# Nanobody variants against fluoroacetyl-CoA thioesterase

A phenylalanine on a surface strand marked this site on fluoroacetyl-CoA thioesterase from Bacteroidota. Its neighbours included a tyrosine, a glutamine and several charged side chains.

Target sequence: MKKQLTTGIRGELSIIVTEKDTAARYGSGLIEVFATPAMIGLMEATAQQSVMSHLPPGSITLGTEVNIKHLKATPIGKKVICYSELKVVDGRRLEFSVQAFDEEGEIGCGTHTRFIVDKEKFINKLNTGK

Starting nanobody: EVQLLESGGGEVQPGGSLRLSCAASGFTVGSYTVSWYRQAPGKQREWVSTITDLDFKVYAESVKGRFTISRDNAKNTLYLQMSSLRAEDTAVYYCAKRDEDAPTVEGEDSFYWGQGTLVTVKP

The two are predicted to dock like this:
């Protein structure tokens, strides 16, 4: 059972780029290439999933910061792989390095910060605490 | 100030092996993402492999299982161990590092490149 939340935890997740993942579909650009916000979504998912089994029961993480470069355009139909590594554990604050590749090389890199919260407490506070 | 110098190329028979080296200066090879690319005659330069600053090793599909990227931080050197070589692996091989200060829209045009080392796999 993985129960220790320690630096060095790694994640890996891949997708095939589809029309719904494009800048044109997101409205963030006009070209049918893998959108920067879609790459960020993949990076967040990779980091989030990598630590899920290491959290206290009933806890989740919420993204609070993304600082990345989008290095190369990727067309529809290409595979993208994202890697993450947990670099900092500071109380409830987690910092990840994230890197993404397509079939022709590195397409993005940077850091991502997430914060551990109790899921029910967070949802209750959101619904009642305005 | 960033300099990359490839060596280890040569002629081999199909199925053979070679180890390429890339001596780096002006940066610490272990602290940055560094890559191998290759360019066959009359073709565009293509990505071969990358080792990230986190030690993830990533390969193009055409070389996966046959090539291994590594580095020796004490020697500040990047390596590419090539095995089961095929005629289509014939190319000039380059090591590369992204210029962290260049605009990313410039892509590979802004990379620091070595001079290349020729690998010839006889038909």
């Amino acid at each position: 059972m993985k129960k220790q939340l320690t630096t060095g935890i790694r994640g890996e997740l891949s997708i095939i780029v589809t029309e719904k993942d494009t800048a044109a579909r997101y409205g963030s650009g006009l070209i049918e290439v893998f959108a920067t916000p879609a790459m960020i979504g993949l990076m967040e998912a990779t980091a989030q999933q990598s630590v899920m089994s290491h959290l206290p029961p009933g806890s989740i993480t919420l993204g609070t910061e993304v600082n990345i470069k989008h290095l190369k355009a990727t067309p529809i139909g290409k595979k993208v792989i994202c890697y993450s590594e947990l670099k900092v554990v500071d109380g409830r604050r987690l910092e990840f390095s994230v890197q993404a590749f397509d079939e022709e090389g590195e397409i993005g890199c940077g850091t991502h910060t997430r914060f551990i919260v109790d899921k029910e407490k967070f949802i209750n506070k959101l619904n009642t605490g305005k | 100030e960033v300099q990359l110098l490839e060596s280890g190329g040569g002629e081999v028979q199909p199925g053979g092996s070679l180890r390429l080296s890339c001596a780096a200066s002006g940066f610490t090879v272990g602290s940055y993402t560094v890559s191998w690319y290759r360019q066959a005659p009359g073709k565009q330069r293509e990505w071969v492999s990358t080792i990230t600053d986190l030690d993830f090793k990533v390969y193009a599909e055409s070389v996966k299982g046959r090539f291994t990227i590594s580095r020796d931080n004490a020697k500040n050197t990047l390596y590419l161990q090539m095995s089961s070589l095929r005629a289509e692996d014939t190319a000039v091989y380059y090591c590369a590092k992204r210029d962290e200060d260049a605009p990313t829209v410039e892509g590979e045009d802004s990379f620091y490149w070595g001079q290349g080392t020729l690998v010839t796999v006889k038909p």

All structures and outcomes here were model predictions, and experiments might show something different.

At the start, the target's Phe101 was covered by the binder's framework residue Trp47 and by its CDR2 residues Thr50, Thr52 and Val58. The binder's CDR3 lay against target Leu71. Every mutation was made in the nanobody, and each variant was compared with the working design, the best one up to that point.

## 1. Leucine in place of Asp53

With leucine in place of Asp53 in CDR2, computed binding went down. The aspartate had hydrogen-bonded to target Gln99, which a leucine side chain cannot do, and the variant could not be placed reliably. That bond may have mattered in this background, and Asp53 stayed.

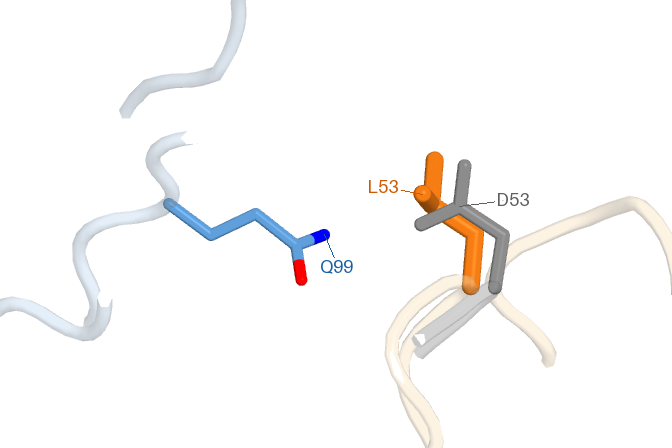
Leucine in place of Asp53 near target Gln99, with the old side chain gray, the new one orange and target residues blue. In every panel, a dashed line is a polar contact in that particular model; the text follows the consensus of the predictions, so the two can differ.

## 2. Aspartate in place of Leu54, valine in place of Phe56

Aspartate in place of Leu54, with valine in place of Phe56, improved the modelled interface. Leu54 had rested against target Lys87 and Ser97. Asp54 formed a salt bridge with that lysine and hydrogen bonds to target Ser97 and Gln99, keeping the backbone bond to target Arg10. Val56 touched only target Tyr83, whereas the phenylalanine had also reached target Arg10 and Ser84.

The polar gains plausibly outweighed both the like charge of nearby target Glu85 and the loss of binder Thr52's bond to target Gln99, although neither mutation was tested alone. Both were carried forward.

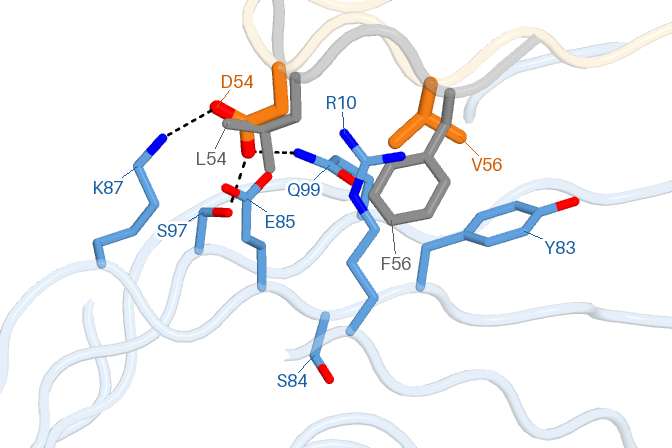
Aspartate in place of Leu54 and valine in place of Phe56, with target Arg10, Tyr83, Glu85, Lys87, Ser97 and Gln99.

## 3. Threonine in place of Asp53, lysine in place of Val58

A variant with threonine in place of Asp53 and lysine in place of Val58 was predicted to bind far worse. Asp53 had only grazed target Gln99, while Val58 had sat against target Tyr83 and Phe101. No dependable complex emerged. A charge beside those rings could be costly, but the threonine may have contributed.

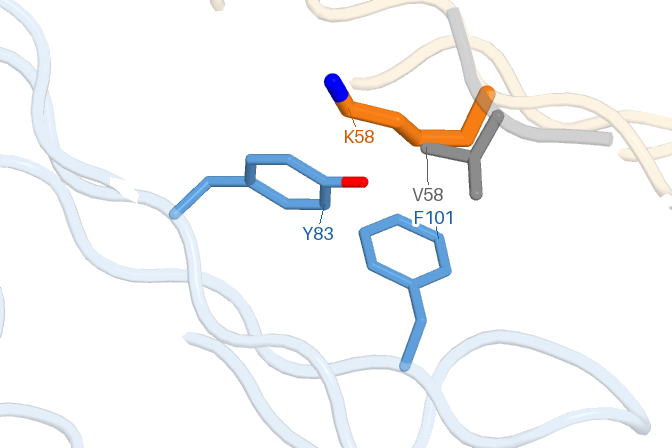
Lysine in place of Val58, with target Tyr83 and Phe101.

## 4. Tyrosine in place of Thr50, tryptophan in place of Asp54

Tyrosine in place of Thr50 and tryptophan in place of Asp54 sent computed binding sharply down, leaving the binder's position uncertain. Thr50 had lain against target Phe101, and Asp54 had paired with target Lys87. Either large ring might have crowded the interface, and tryptophan could not supply the salt bridge.

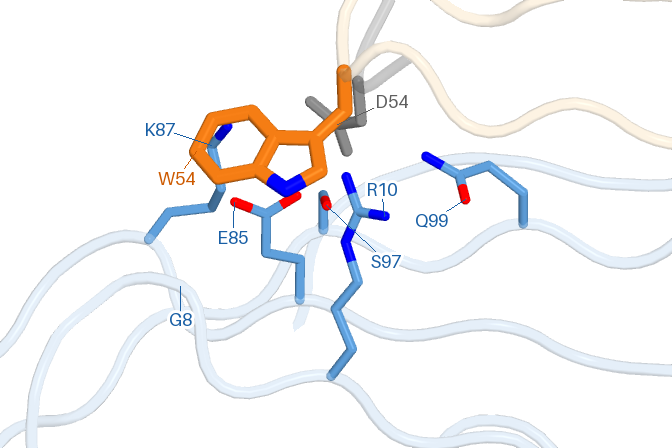
Tryptophan in place of Asp54, laid onto the earlier design's pose, with target Arg10, Glu85, Lys87, Ser97 and Gln99.

## 5. Glycine in place of Asp54, aspartate in place of Arg98

The modelled interface deteriorated greatly with glycine in place of Asp54 and aspartate in place of Arg98. The original residues had formed salt bridges with target Lys87 and Glu106, respectively. Removing one charge and reversing the other may explain why no convincing arrangement was found.

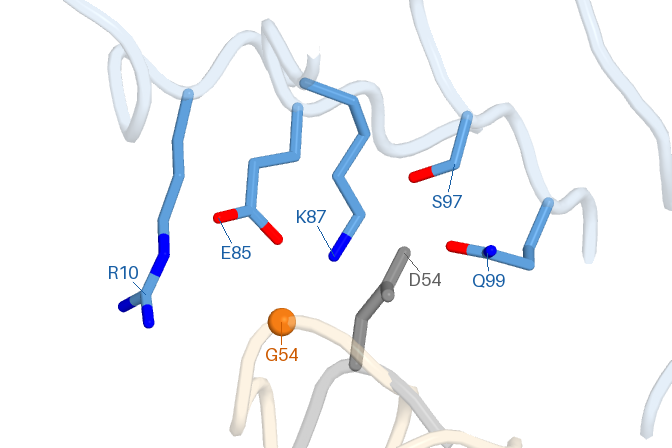
Glycine in place of Asp54, with target Arg10, Glu85, Lys87, Ser97 and Gln99.

## 6. Lysine in place of Arg98

Lysine in place of Arg98 in CDR3 was inferior by the score. Like arginine, it lay against target Leu71 and formed a salt bridge with target Glu106, so the contacts did not explain the drop. Arg98 was retained.

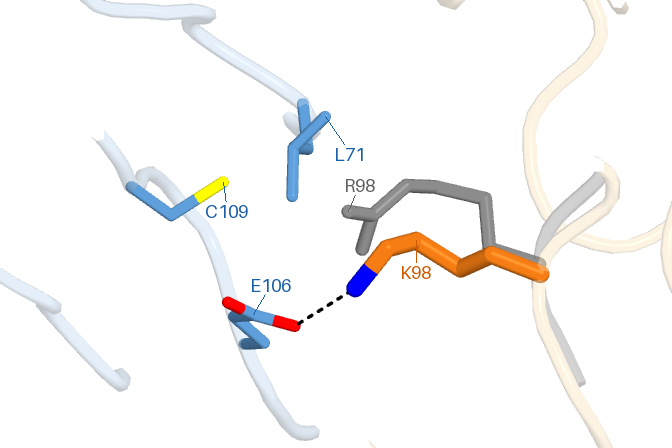
Lysine in place of Arg98, with target Leu71, Glu106 and Cys109.

## 7. Phenylalanine in place of Val58

With phenylalanine in place of Val58, the nanobody was predicted to bind far worse. Valine had fitted against target Tyr83 and Phe101, whereas the variant had no trustworthy placement. Since both side chains are nonpolar, size or shape was the likelier problem.

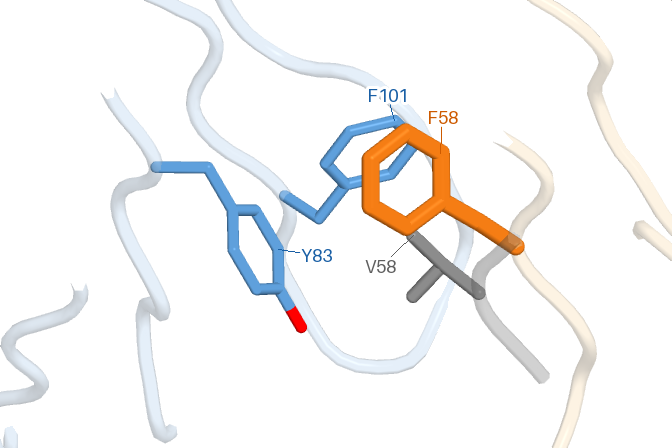
Phenylalanine in place of Val58, with target Tyr83 and Phe101.

## 8. Asparagine in place of Thr33

Computed binding went up with asparagine in place of Thr33 in CDR1. Threonine had scarcely reached target Glu106, while asparagine hydrogen-bonded to both that glutamate and target Gln99. Its amide reaches further and can donate and accept hydrogen bonds, which probably suited this polar pair. Binder Asp54 meanwhile lost its bond to target Gln99 and settled against target Glu85. Asn33 joined the working design.

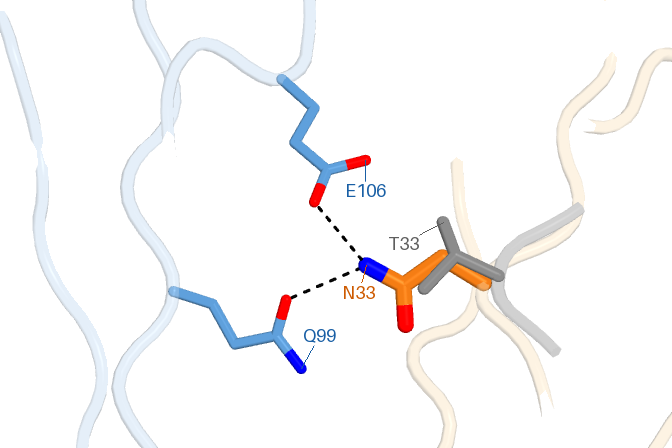
Asparagine in place of Thr33, with target Gln99 and Glu106.

## 9. Methionine in place of Thr50, alanine in place of Val58

Methionine in place of Thr50, combined with alanine in place of Val58, was far inferior by the score. Both original residues had touched target Phe101, and the variant gave no reliable structure of the complex. Methionine may have been too long or alanine too short, but their effects could not be separated.

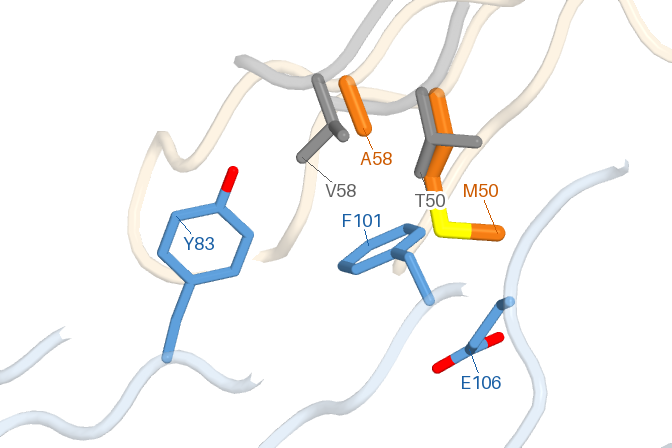
Methionine in place of Thr50 and alanine in place of Val58, with target Tyr83, Phe101 and Glu106.

## 10. Threonine in place of Asp54, serine in place of Arg98

Threonine in place of Asp54 and serine in place of Arg98 brought computed binding down steeply. Neither neutral side chain could reproduce the earlier salt bridges to target Lys87 and Glu106, and serine offered little surface for target Leu71. These were only possible causes, as the binding geometry was unresolved.

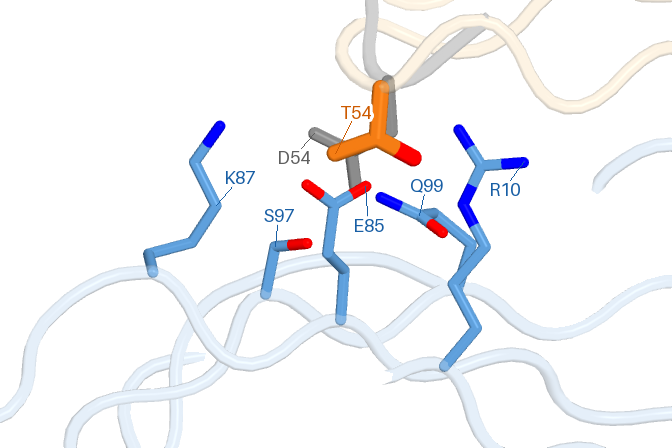
Threonine in place of Asp54, with target Arg10, Glu85, Lys87, Ser97 and Gln99.

## 11. Asparagine in place of Thr52

With asparagine in place of Thr52, the modelled interface deteriorated severely and no clear docking remained. Threonine had nestled against target Gln99 and Phe101. Its methyl group and branched shape presumably suited the aromatic ring better than a more polar amide did.

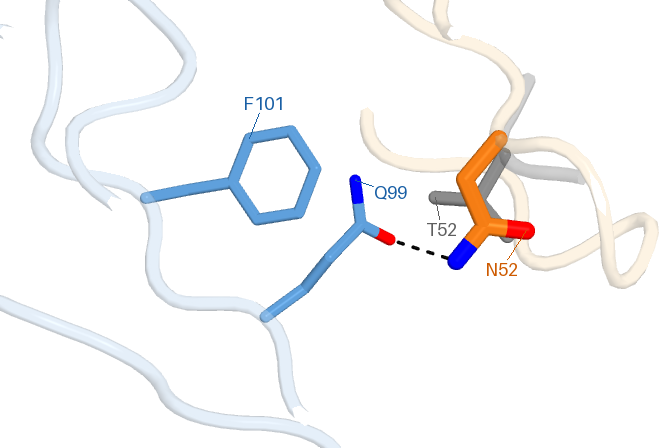
Asparagine in place of Thr52, with target Gln99 and Phe101.

## 12. Tyrosine in place of Val56, arginine in place of Thr104

The variant carrying tyrosine in place of Val56 and arginine in place of Thr104 was predicted to bind much worse. Tyr56 kept the contact with target Tyr83, reached target Arg10 and hydrogen-bonded to the backbone of target Gly11 and Ser84.

In CDR3, Arg104 still touched target Leu71, but it lost threonine's bond to the backbone of target His70 and put a positive charge near target Lys69. Binder Glu100 also lost its backbone bond to that lysine. The CDR3 losses may have outweighed the added contacts, though neither mutation was isolated.

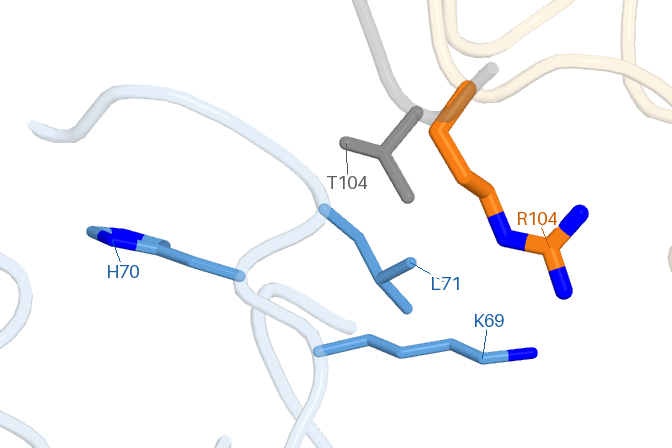
Arginine in place of Thr104, with target Lys69, His70 and Leu71.

## 13. Glutamate in place of Asp55

Glutamate in place of Asp55 left computed binding about the same. Either acid merely brushed target Arg10, suggesting a peripheral position in CDR2. The working design kept Asp55.

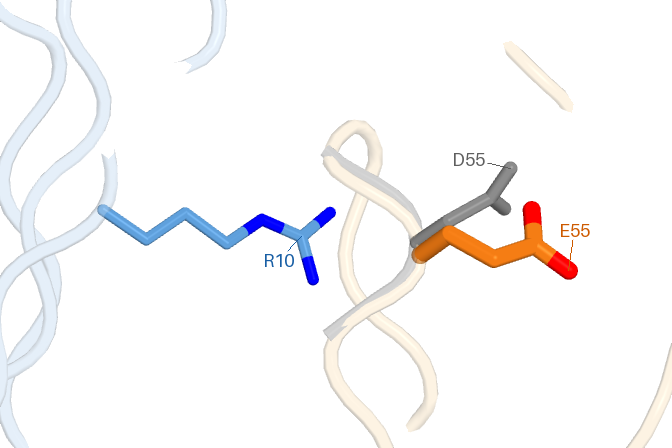
Glutamate in place of Asp55, with target Arg10.

## 14. Leucine in place of Asp53

Leucine in place of Asp53, tried on the current working design, was superior by the score and was carried forward. The aspartate's hydrogen bond to target Gln99 gave way to a glancing contact, which did not account for the gain.

The same mutation had lowered computed binding in the first variant, before the binder had Asn33, Asp54 and Val56. Perhaps Asn33 now satisfied target Gln99, or removing a charge beside Asp54 eased repulsion within the loop.

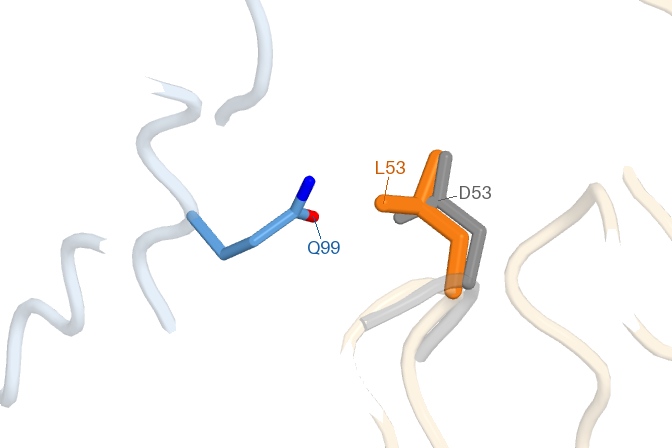
Leucine in place of Asp53, with target Gln99.

## 15. Leucine in place of Asp54

Computed binding went far down with leucine in place of Asp54, and the binder could not be positioned with confidence. Leucine could provide neither the salt bridge to target Lys87 nor the hydrogen bond to target Ser97. This single mutation was the clearest evidence that the aspartate mattered.

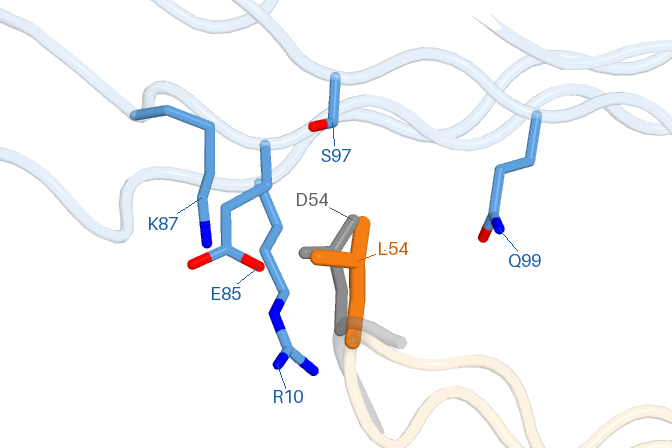
Leucine in place of Asp54, with target Arg10, Glu85, Lys87, Ser97 and Gln99.

## 16. Serine in place of Asn33, leucine in place of Asp54

Serine in place of Asn33 together with leucine in place of Asp54 made the modelled interface deteriorate drastically, with no credible complex. Serine may have been too short to bridge target Gln99 and Glu106. However, losing the aspartate beside target Lys87 had already caused a large drop alone, so serine's share was unknown.

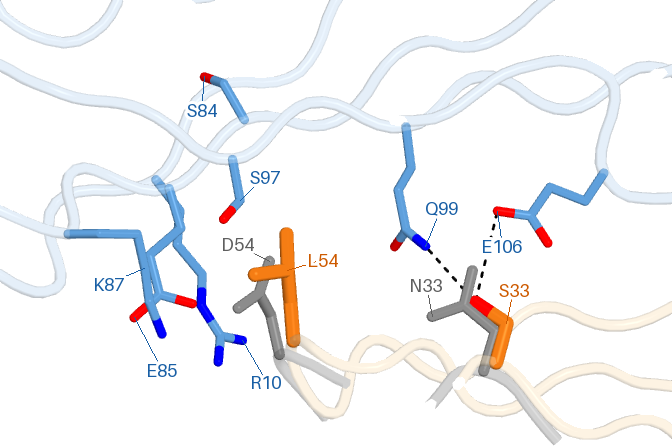
Leucine in place of Asp54 and serine in place of Asn33, with target Arg10, Lys87, Ser97, Gln99 and Glu106.

## 17. Phenylalanine in place of Leu53, isoleucine in place of Val58

Phenylalanine in place of Leu53 with isoleucine in place of Val58 was far inferior by the score. Phe53 gained packing against target Ser97 and Gln99, and Ile58 kept valine's contacts with target Tyr83 and Phe101. The contacts left the decline unexplained, although both mutations added bulk.

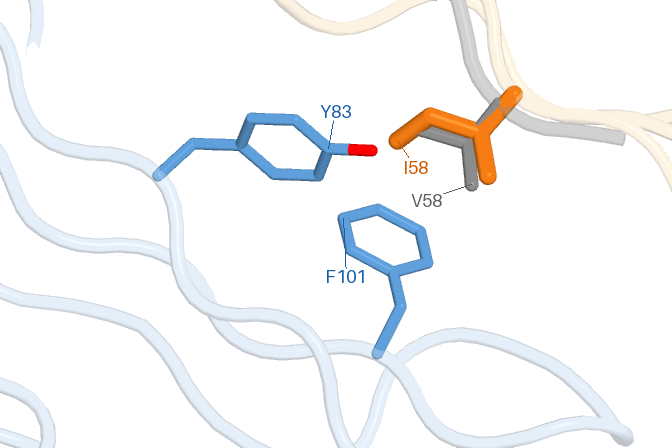
Isoleucine in place of Val58, with target Tyr83 and Phe101.

## 18. Leucine in place of Lys57

With leucine in place of Lys57, the nanobody was predicted to bind about equally well. Neither side chain made lasting contact with the target from this CDR2 position, and Lys57 remained.

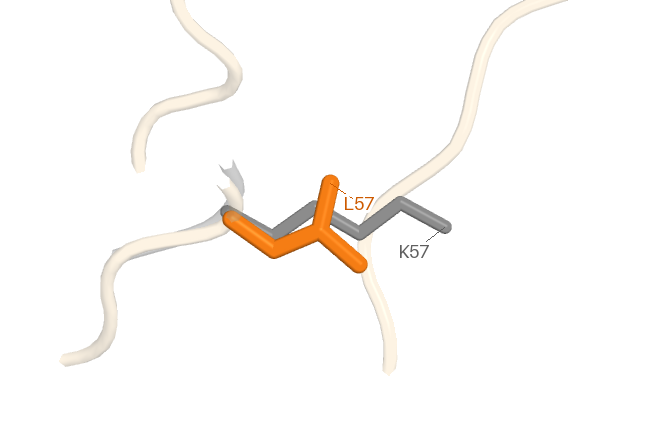
Leucine in place of Lys57, with no target residue close enough to be drawn.

## The final design and what the predictions favored

The best design was variant 14, which differed from the start by Asn33, Leu53, Asp54 and Val56. It was predicted to bind far better than the starting nanobody, with moderate confidence in its modelled interface.

Final sequence: EVQLLESGGGEVQPGGSLRLSCAASGFTVGSYNVSWYRQAPGKQREWVSTITLDDVKVYAESVKGRFTISRDNAKNTLYLQMSSLRAEDTAVYYCAKRDEDAPTVEGEDSFYWGQGTLVTVKP

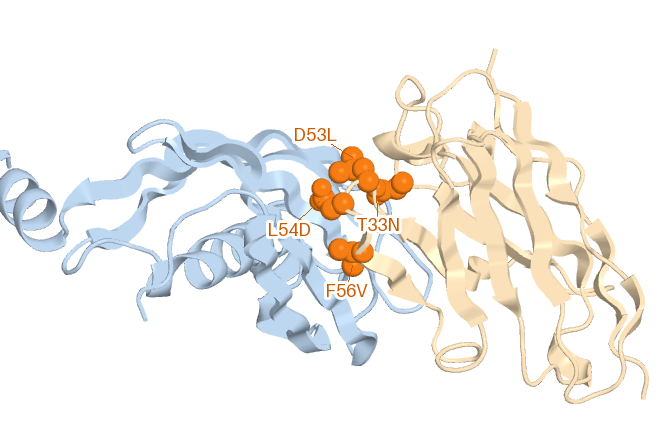
The whole final complex, with the target pale blue, the binder pale orange and side chains that differ from the start as orange spheres.

The predictions favored compact binder residues against the target's aromatic patch: Thr50, Thr52 and Val58 on target Phe101, and Val56 with Val58 on target Tyr83. Binder Trp47, never varied, covered the phenylalanine and the adjoining loop.

Around that patch, they favored matched polar groups: an aspartate at binder position 54 for target Lys87 and Ser97, and an asparagine at 33 for target Gln99 and Glu106. Leucine at 53 helped only in the later background containing both. In CDR3, Thr104 bonded to the backbone of target His70, and Glu100 made a backbone bond to target Lys69. Arginine was preferred to lysine at 98, against target Leu71, although its salt bridge to target Glu106 was absent from the final model.

The clearest things to avoid in the binder, according to the predictions, were leucine at 54, phenylalanine at 58 and asparagine at 52. Larger residues at 50, other replacements at 54 or 58, loss of the positive charge at 98 and arginine at 104 were also disfavored, but were tested only in pairs.